# Shaping a nanobody against a DUF4259 protein

The target is a DUF4259 domain-containing protein from Anaeromyxobacter sp. PSR-1, possibly a single domain of it: MGAWGSGVLQDDTALDFLDELRASDHPLDVMRDAFEAAATADYLEYGAGHGALVGAAVVDAILNGGTLGEEDQELETWISALDSGAAAGLRSAAVKACRRLIAPGSELDELWSENEEEYPRWRRGVEHIIQRLEAGAQPISHE

The starting binder is a nanobody: EVQLVESGGGLVQAGGSLRLSCVASGITIGNHDLAWYRQPPGNERDWVATILPRKTYYADSVKGRFTVSRDNAKNTLYLQMNSLEPEDTATYYCWDDNEIIWGQGTLVTVSS

In silico complex, binder last:
């Protein structure tokens, strides 16, 4: 496992997917495809799991604000340029993909579950993204 | 079987109007997050509009000209397109974000 922490971007595969998004002319399409792949997977493999997780974190960042757990001005600028209306149309798919990620038959869930101390932190992170997205995807209205 | 079926496309002169419909079957879409996308000939699919239960969003290129709406009694999503331009020529698709499904598409051609 190429992870050095439980944060969304604390994994080499997660960073590779983010690089793919930032290089794409159509990052929201790439994210949508990642959600579809996760939702329909018989077994959710490591790479697809990170695609779903990073994609959902980006949707959450667009709609609700935030930094994906990193202070990175270049990343924040990139996120701020993405269409919030397009991201709003991916909210439910992102939730569904995240729920798939923490369900049985997910490689990431299985690997993290072997670490009793860190698994709750990782799982809570995924659940927080779900909770923020399920709250109706409201923009941060206060500054 | 769950399906989305678009209709209402056709040939229209620049400045004209069309209304697209997307009829859902096998599911109820009343509280779903729905969207319209379009794919210009030879290009990738572009986001057009999103409708949530209480909010709507539009791409900058269509804002003020297009209106998305839904009729829950008819289980149908609509896209009213006014002041059409040749650049609006595309196949239009509806997307149900809750079900993660696409419609089949309806072609809109805007002549100058």
């Amino acid at each position: 496992m190429g992870a050095w922490g439980s944060g969304v971007l604390q994994d080499d595969t997660a960073l590779d997917f983010l690089d793919e998004l930032r290089a794409s002319d159509h990052p929201l399409d790439v994210m949508r495809d990642a959600f579809e792949a996760a939702a329909t997977a018989d077994y959710l493999e490591y790479g697809a799991g990170h695609g779903a997780l990073v994609g959902a974190a980006v949707v959450d960042a667009i709609l609700n604000g935030g930094t994906l757990g990193e202070e990175d001005q270049e990343l924040e600028t990139w996120i701020s340029a993405l269409d919030s209306g397009a991201a709003a149309g991916l909210r439910s798919a992102a939730v569904k993909a995240c729920r798939r990620l923490i369900a049985p038959g997910s490689e990431l869930d299985e690997l993290w579950s072997e670490n009793e101390e860190e698994y709750p932190r990782w799982r809570r992170g995924v659940e927080h993204i779900i909770q923020r997205l399920e709250a109706g995807a409201q923009p941060i209205s206060h500054e | 079987e769950v399906q989305l079926v678009e209709s209402g496309g056709g040939l229209v002169q620049a400045g004209g109007s069309l209304r697209l419909s997307c009829v859902a079957s096998g599911i109820t879409i009343g509280n779903h997050d729905l969207a319209w996308y379009r794919q210009p000939p030879g290009n990738e699919r572009d986001w057009v509009a999103t409708i949530l239960p209480r909010k709507t969003y539009y791409a900058d290129s269509v804002k003020g000209r297009f209106t998305v709406s839904r009729d829950n009694a008819k289980n149908t999503l609509y896209l009213q397109m006014n002041s059409l331009e040749p650049e609006d020529t595309a196949t239009y698709y509806c997307w149900d974000d809750n079900e993660i499904i696409w419609g089949q598409g309806t072609l809109v051609t805007v002549s100058s």

The site is mostly helical, with target R32, E36 and their neighbours alongside the stretch from D83 to K96. The nanobody meets it with its three variable loops, CDR1, CDR2 and CDR3, and part of its framework. Numbering is sequential along each chain and follows no antibody scheme.

Every structure and binding effect described here is predicted by computation, not measured. Each round makes one change to the baseline, the best binder design so far.

## The edges of the interface

Round 1. What does N98→D do in CDR3?

Prediction: Binding is predicted to weaken. N98 only grazes target S92 and K96, and with aspartate the model cannot place the binder reliably. An acid near a lysine might look attractive, and these faint contacts do not explain the loss.

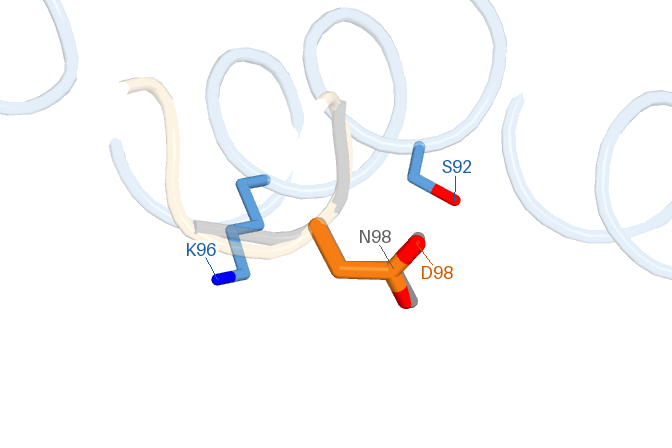
N98→D near target S92 and K96, with the old side chain gray, the new one orange and target residues blue. The close-ups each come from a single predicted structure, whose polar contacts are dashed; some don't hold up in repeat predictions, and the text doesn't count them.

Round 2. How does K55→L fare in CDR2?

Prediction: The variant is less likely to bind, by the model. K55 just brushes target Q138. Replacing its charged side chain with a nonpolar one leaves the binding arrangement uncertain, for no evident reason.

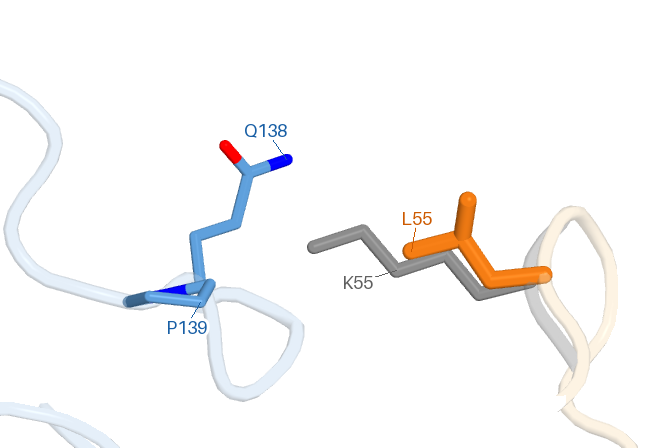
K55→L, overlaid on the earlier pose, near target Q138 and P139.

## Around target G85 to A93

Round 3. What follows from Y57→L in CDR2?

Prediction: The change is predicted to diminish binding. Y57 rests against target G85 and A88, whereas leucine yields no dependable complex. A broad ring may cover these small residues better than a branched chain does.

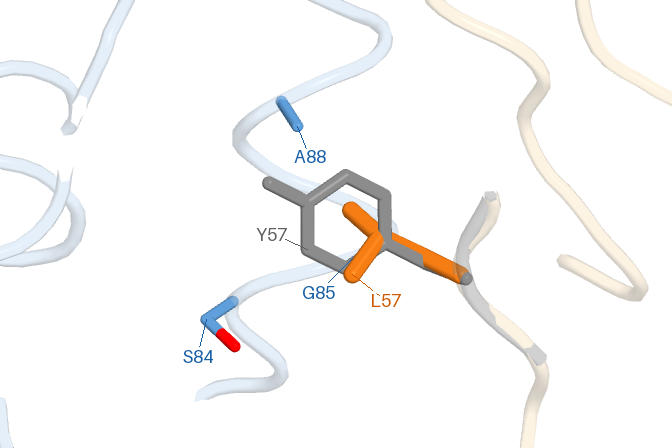
Y57→L, overlaid on the earlier pose, near target G85 and A88.

Round 4. What happens with D33→E in CDR1?

Prediction: Modelled binding is weaker. D33 forms a salt bridge with target R91 and a hydrogen bond to target S92. Glutamate keeps the charge, yet the binder finds no clear position, so the extra length may fit poorly.

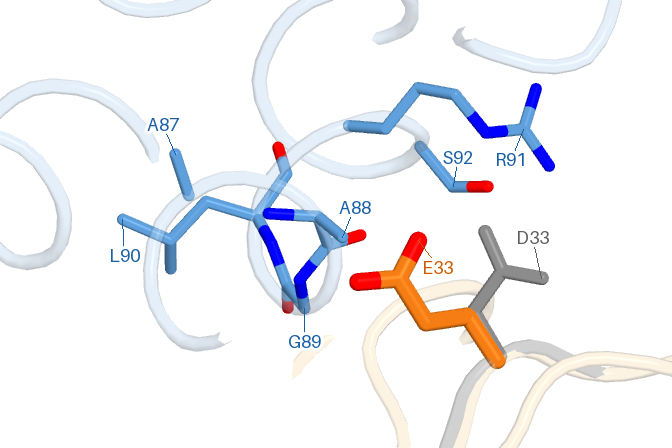
D33→E, overlaid on the earlier pose, near target R91 and S92.

Round 5. How does CDR3 respond to D97→Y?

Prediction: By the model, binding becomes less likely. D97 nestles against target G89, L90, S92 and A93 and hydrogen-bonds to the target backbone from R91 to A93. The variant's placement is unresolved, perhaps because a ring is too large here.

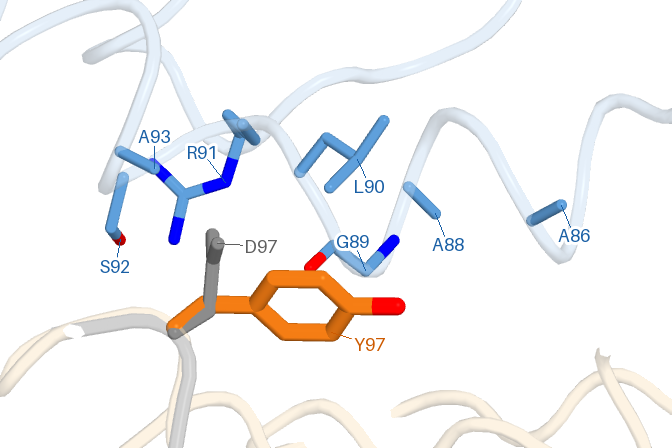
D97→Y, overlaid on the earlier pose, near target G89 to A93.

Round 6. What is the effect of L52→E in CDR2?

Prediction: It is expected to diminish binding. L52 leans on target A88, and glutamate gives no trustworthy arrangement. An alanine's methyl group probably offers little to a longer, charged side chain.

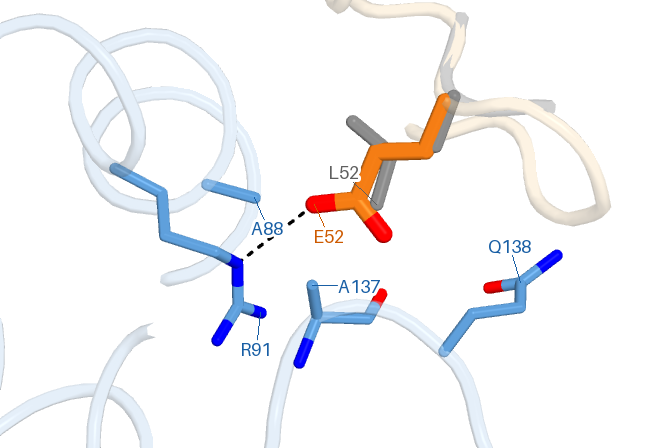
L52→E near target A88 and R91.

Round 7. Where does D33→T lead?

Prediction: Predicted binding is about the same, and the change is not kept. Threonine gives up the bonds to target R91 and S92 and merely skims target A88 and G89. Binder D97 also loses its packing and its backbone-to-backbone hydrogen bond with target A93. The salt bridge seems dispensable in this variant, though the contacts do not show what compensates.

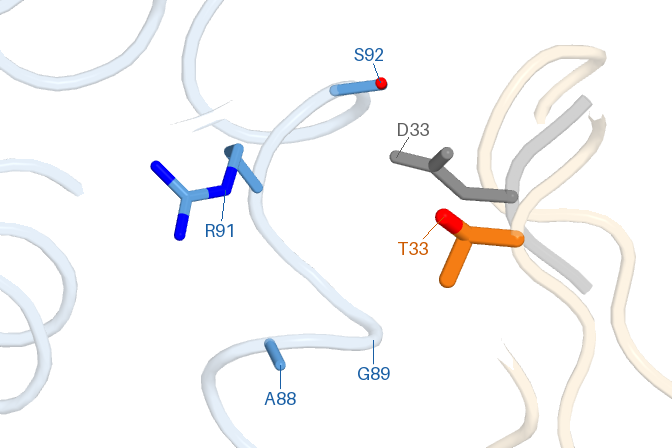
D33→T near target A88, G89, R91 and S92.

Round 8. What does L52→M do?

Prediction: The model expects weaker binding. Leucine's contact with target A88 gives way to an uncertain complex. Methionine is also nonpolar, so its length or flexibility may be the difficulty.

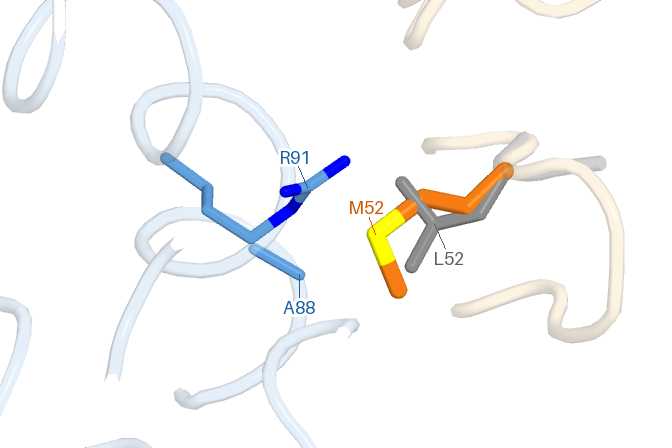
L52→M, overlaid on the earlier pose, near target A88 and R91.

## CDR3 between the helices

Round 9. How does W95→Y fare?

Prediction: This design is less likely to bind, by the model. W95 lies against target R32 and hydrogen-bonds to the backbone of target G89, linking both parts of the site. Tyrosine yields no settled placement, and its smaller ring may not span that gap in the same way.

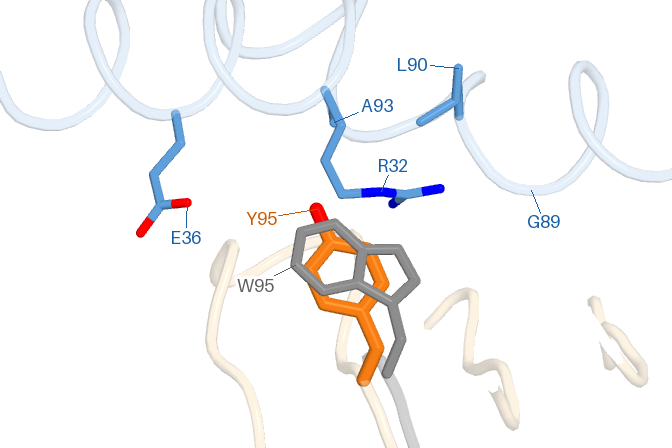
W95→Y near target R32, E36 and G89.

Round 10. What happens with I100→M?

Prediction: Predicted binding is far stronger, and this design becomes the baseline. I100 touches target E36, A93 and K96. Methionine keeps those contacts and also reaches target A39, suggesting that a longer, unbranched chain fills the space between the helices better.

Elsewhere, binder E44 no longer sits close to the like charge of target D29, which may help, while binder D97 loses its backbone-to-backbone hydrogen bond with target A93.

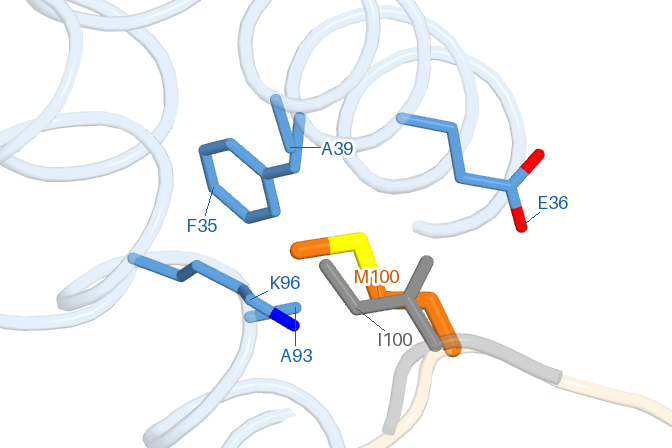
I100→M near target E36, A39, A93 and K96.

## Polar contacts around target S92

Round 11. With M100 in place, what does D33→N do?

Prediction: It is predicted to diminish binding sharply. Asparagine resembles aspartate in shape but cannot form the salt bridge to target R91, and the binder's position becomes unclear. Charge may matter on this baseline, although threonine managed without it on the starting design.

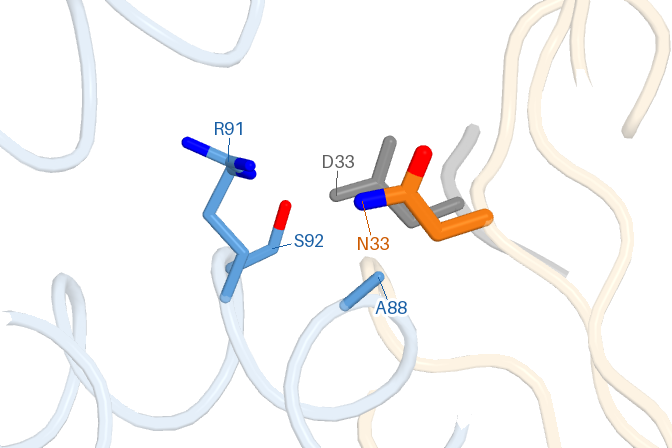
D33→N near target A88, R91 and S92.

Round 12. How does D97→Y fare on this baseline?

Prediction: Computed binding is far weaker. D97 still hydrogen-bonds to the target backbone from R91 to A93, and tyrosine again leaves no reliable complex. Crowding remains a plausible cause.

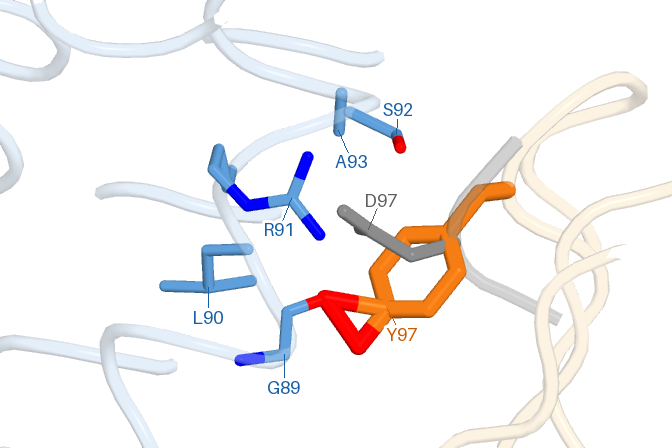
D97→Y near target G89 to A93.

Round 13. What follows from D97→S?

Prediction: The change is predicted to boost binding and joins M100 in the baseline. Serine gives up aspartate's packing and its bond to the backbone of target R91, but keeps hydrogen bonds to the target backbone at S92 and A93 and adds one at G89. The backbone-to-backbone bond with target A93 returns, and binder D33 gains a bond to the backbone of target S92. A small hydroxyl side chain may let the loop sit more snugly.

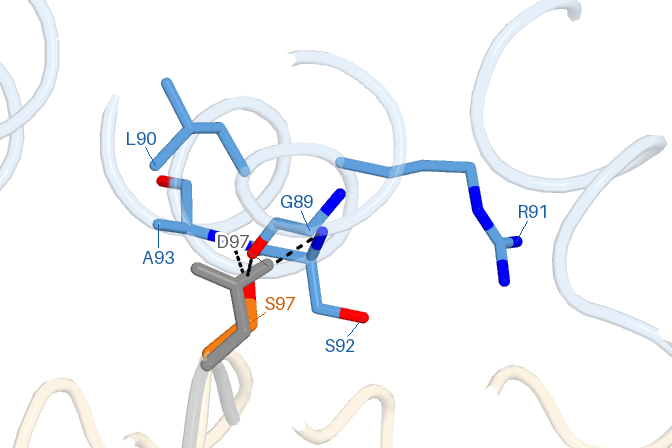
D97→S near target G89 to A93.

Round 14. What is the effect of S97→R?

Prediction: The variant is far less likely to bind, by the model. Serine's bonds to the target backbone give way to a poorly defined complex. As with tyrosine, there is probably too little room for a large side chain.

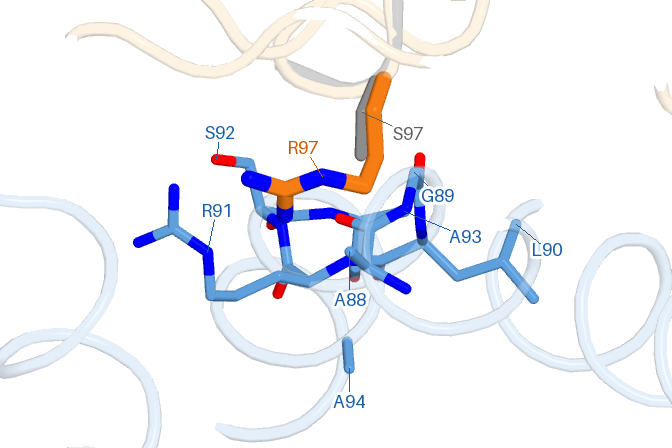
S97→R, overlaid on the earlier pose, near target A88 to A94.

## Packing against target alanines

Round 15. Where does M100→W lead?

Prediction: Modelled binding is much weaker. In this baseline, M100 fits among target F35, E36, A39, A93 and K96. With tryptophan the model cannot settle on an arrangement, suggesting that the space suits a slender chain better than a rigid double ring.

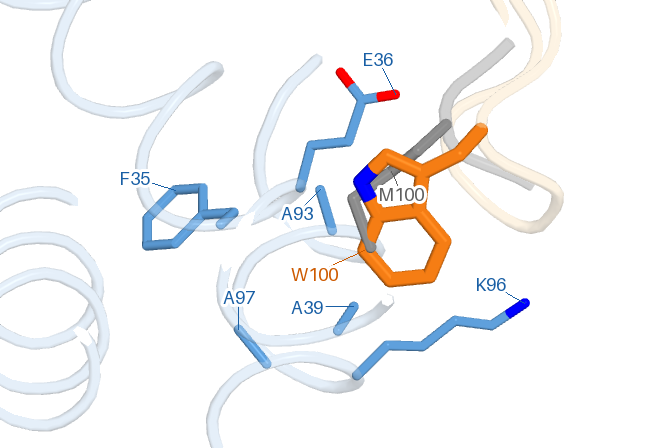
M100→W near target F35, E36, A39, A93 and K96.

Round 16. How does L52→A fare?

Prediction: Expected binding is essentially unchanged, and the baseline keeps leucine. Alanine loses the contact with target A88 and makes no lasting replacement. Taken with glutamate and methionine, this suggests that the position tolerates shortening better than lengthening.

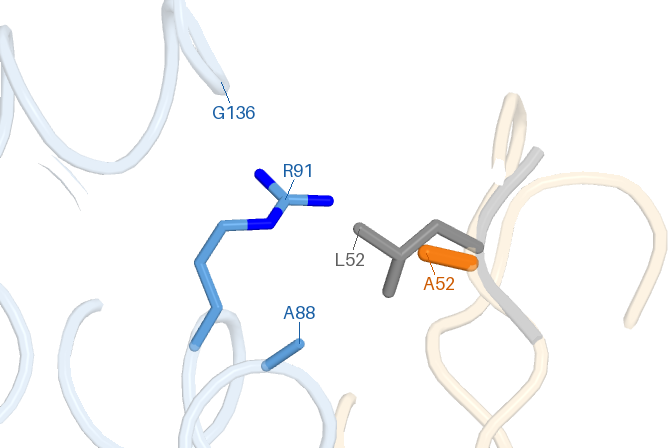
L52→A near target A88, R91 and G136.

## Target R91 and the P139 loop

Round 17. What does D33→N do alongside S97 and M100?

Prediction: Predicted binding is far weaker. Asparagine keeps a hydrogen bond to target S92 but loses the packing and backbone bond there, along with the salt bridge to target R91. Binder Y37 loses its hydrogen bond to target R32, and binder T50 its packing against target A88.

Binder W95 and W102 gain hydrogen bonds to target E36, and W95 now touches target A93, apparently without making up the loss. Aspartate may help align this baseline's wider interface.

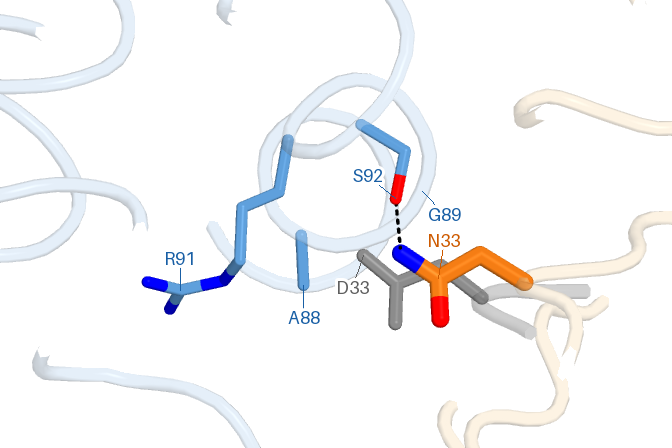
D33→N near target A88, G89, R91 and S92.

Round 18. What happens with R54→K in CDR2?

Prediction: The design is about as likely to bind, by the model, and arginine stays. R54 rests on target P139, while lysine keeps the charge but has no persistent contact. This peripheral packing appears to contribute little.

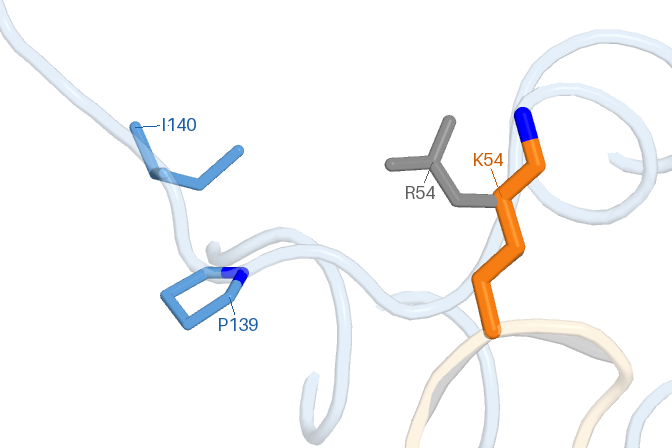
R54→K near target P139 and I140.

## The whole interface

The best design carries I100→M and D97→S, and its predicted binding is far stronger than that of the start: EVQLVESGGGLVQAGGSLRLSCVASGITIGNHDLAWYRQPPGNERDWVATILPRKTYYADSVKGRFTVSRDNAKNTLYLQMNSLEPEDTATYYCWDSNEMIWGQGTLVTVSS

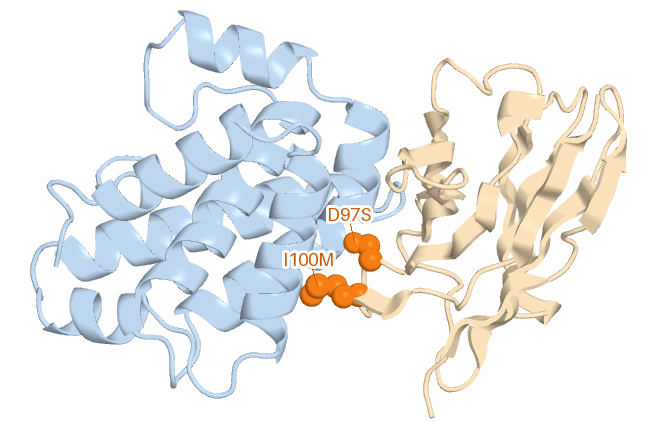
The final complex, with the target pale blue, the binder pale orange and the side chains from I100→M and D97→S as orange spheres.

The predictions favor a slender, flexible, nonpolar side chain at binder position 100, where methionine fits between the target helices. At position 97 they favor a small polar residue, serine, that hydrogen-bonds to the target backbone. Aspartate is the safest choice at position 33, facing target R91 and S92, although threonine is tolerated on the starting design.

They also favor keeping the rings of binder W95, against target R32 and E36, and binder Y57, over target G85 and A88. Binder Y37, W47, T50 and W102 add contacts whose importance is untested, while the contacts of L52 and R54 each appear dispensable.

The changes to avoid, by the model, are bulky residues at 97, tryptophan at 100, asparagine or glutamate at 33, and longer chains at 52. Even at the edges, the predictions prefer binder N98 to aspartate and K55 to leucine, so a residue with little contact is not necessarily free to change.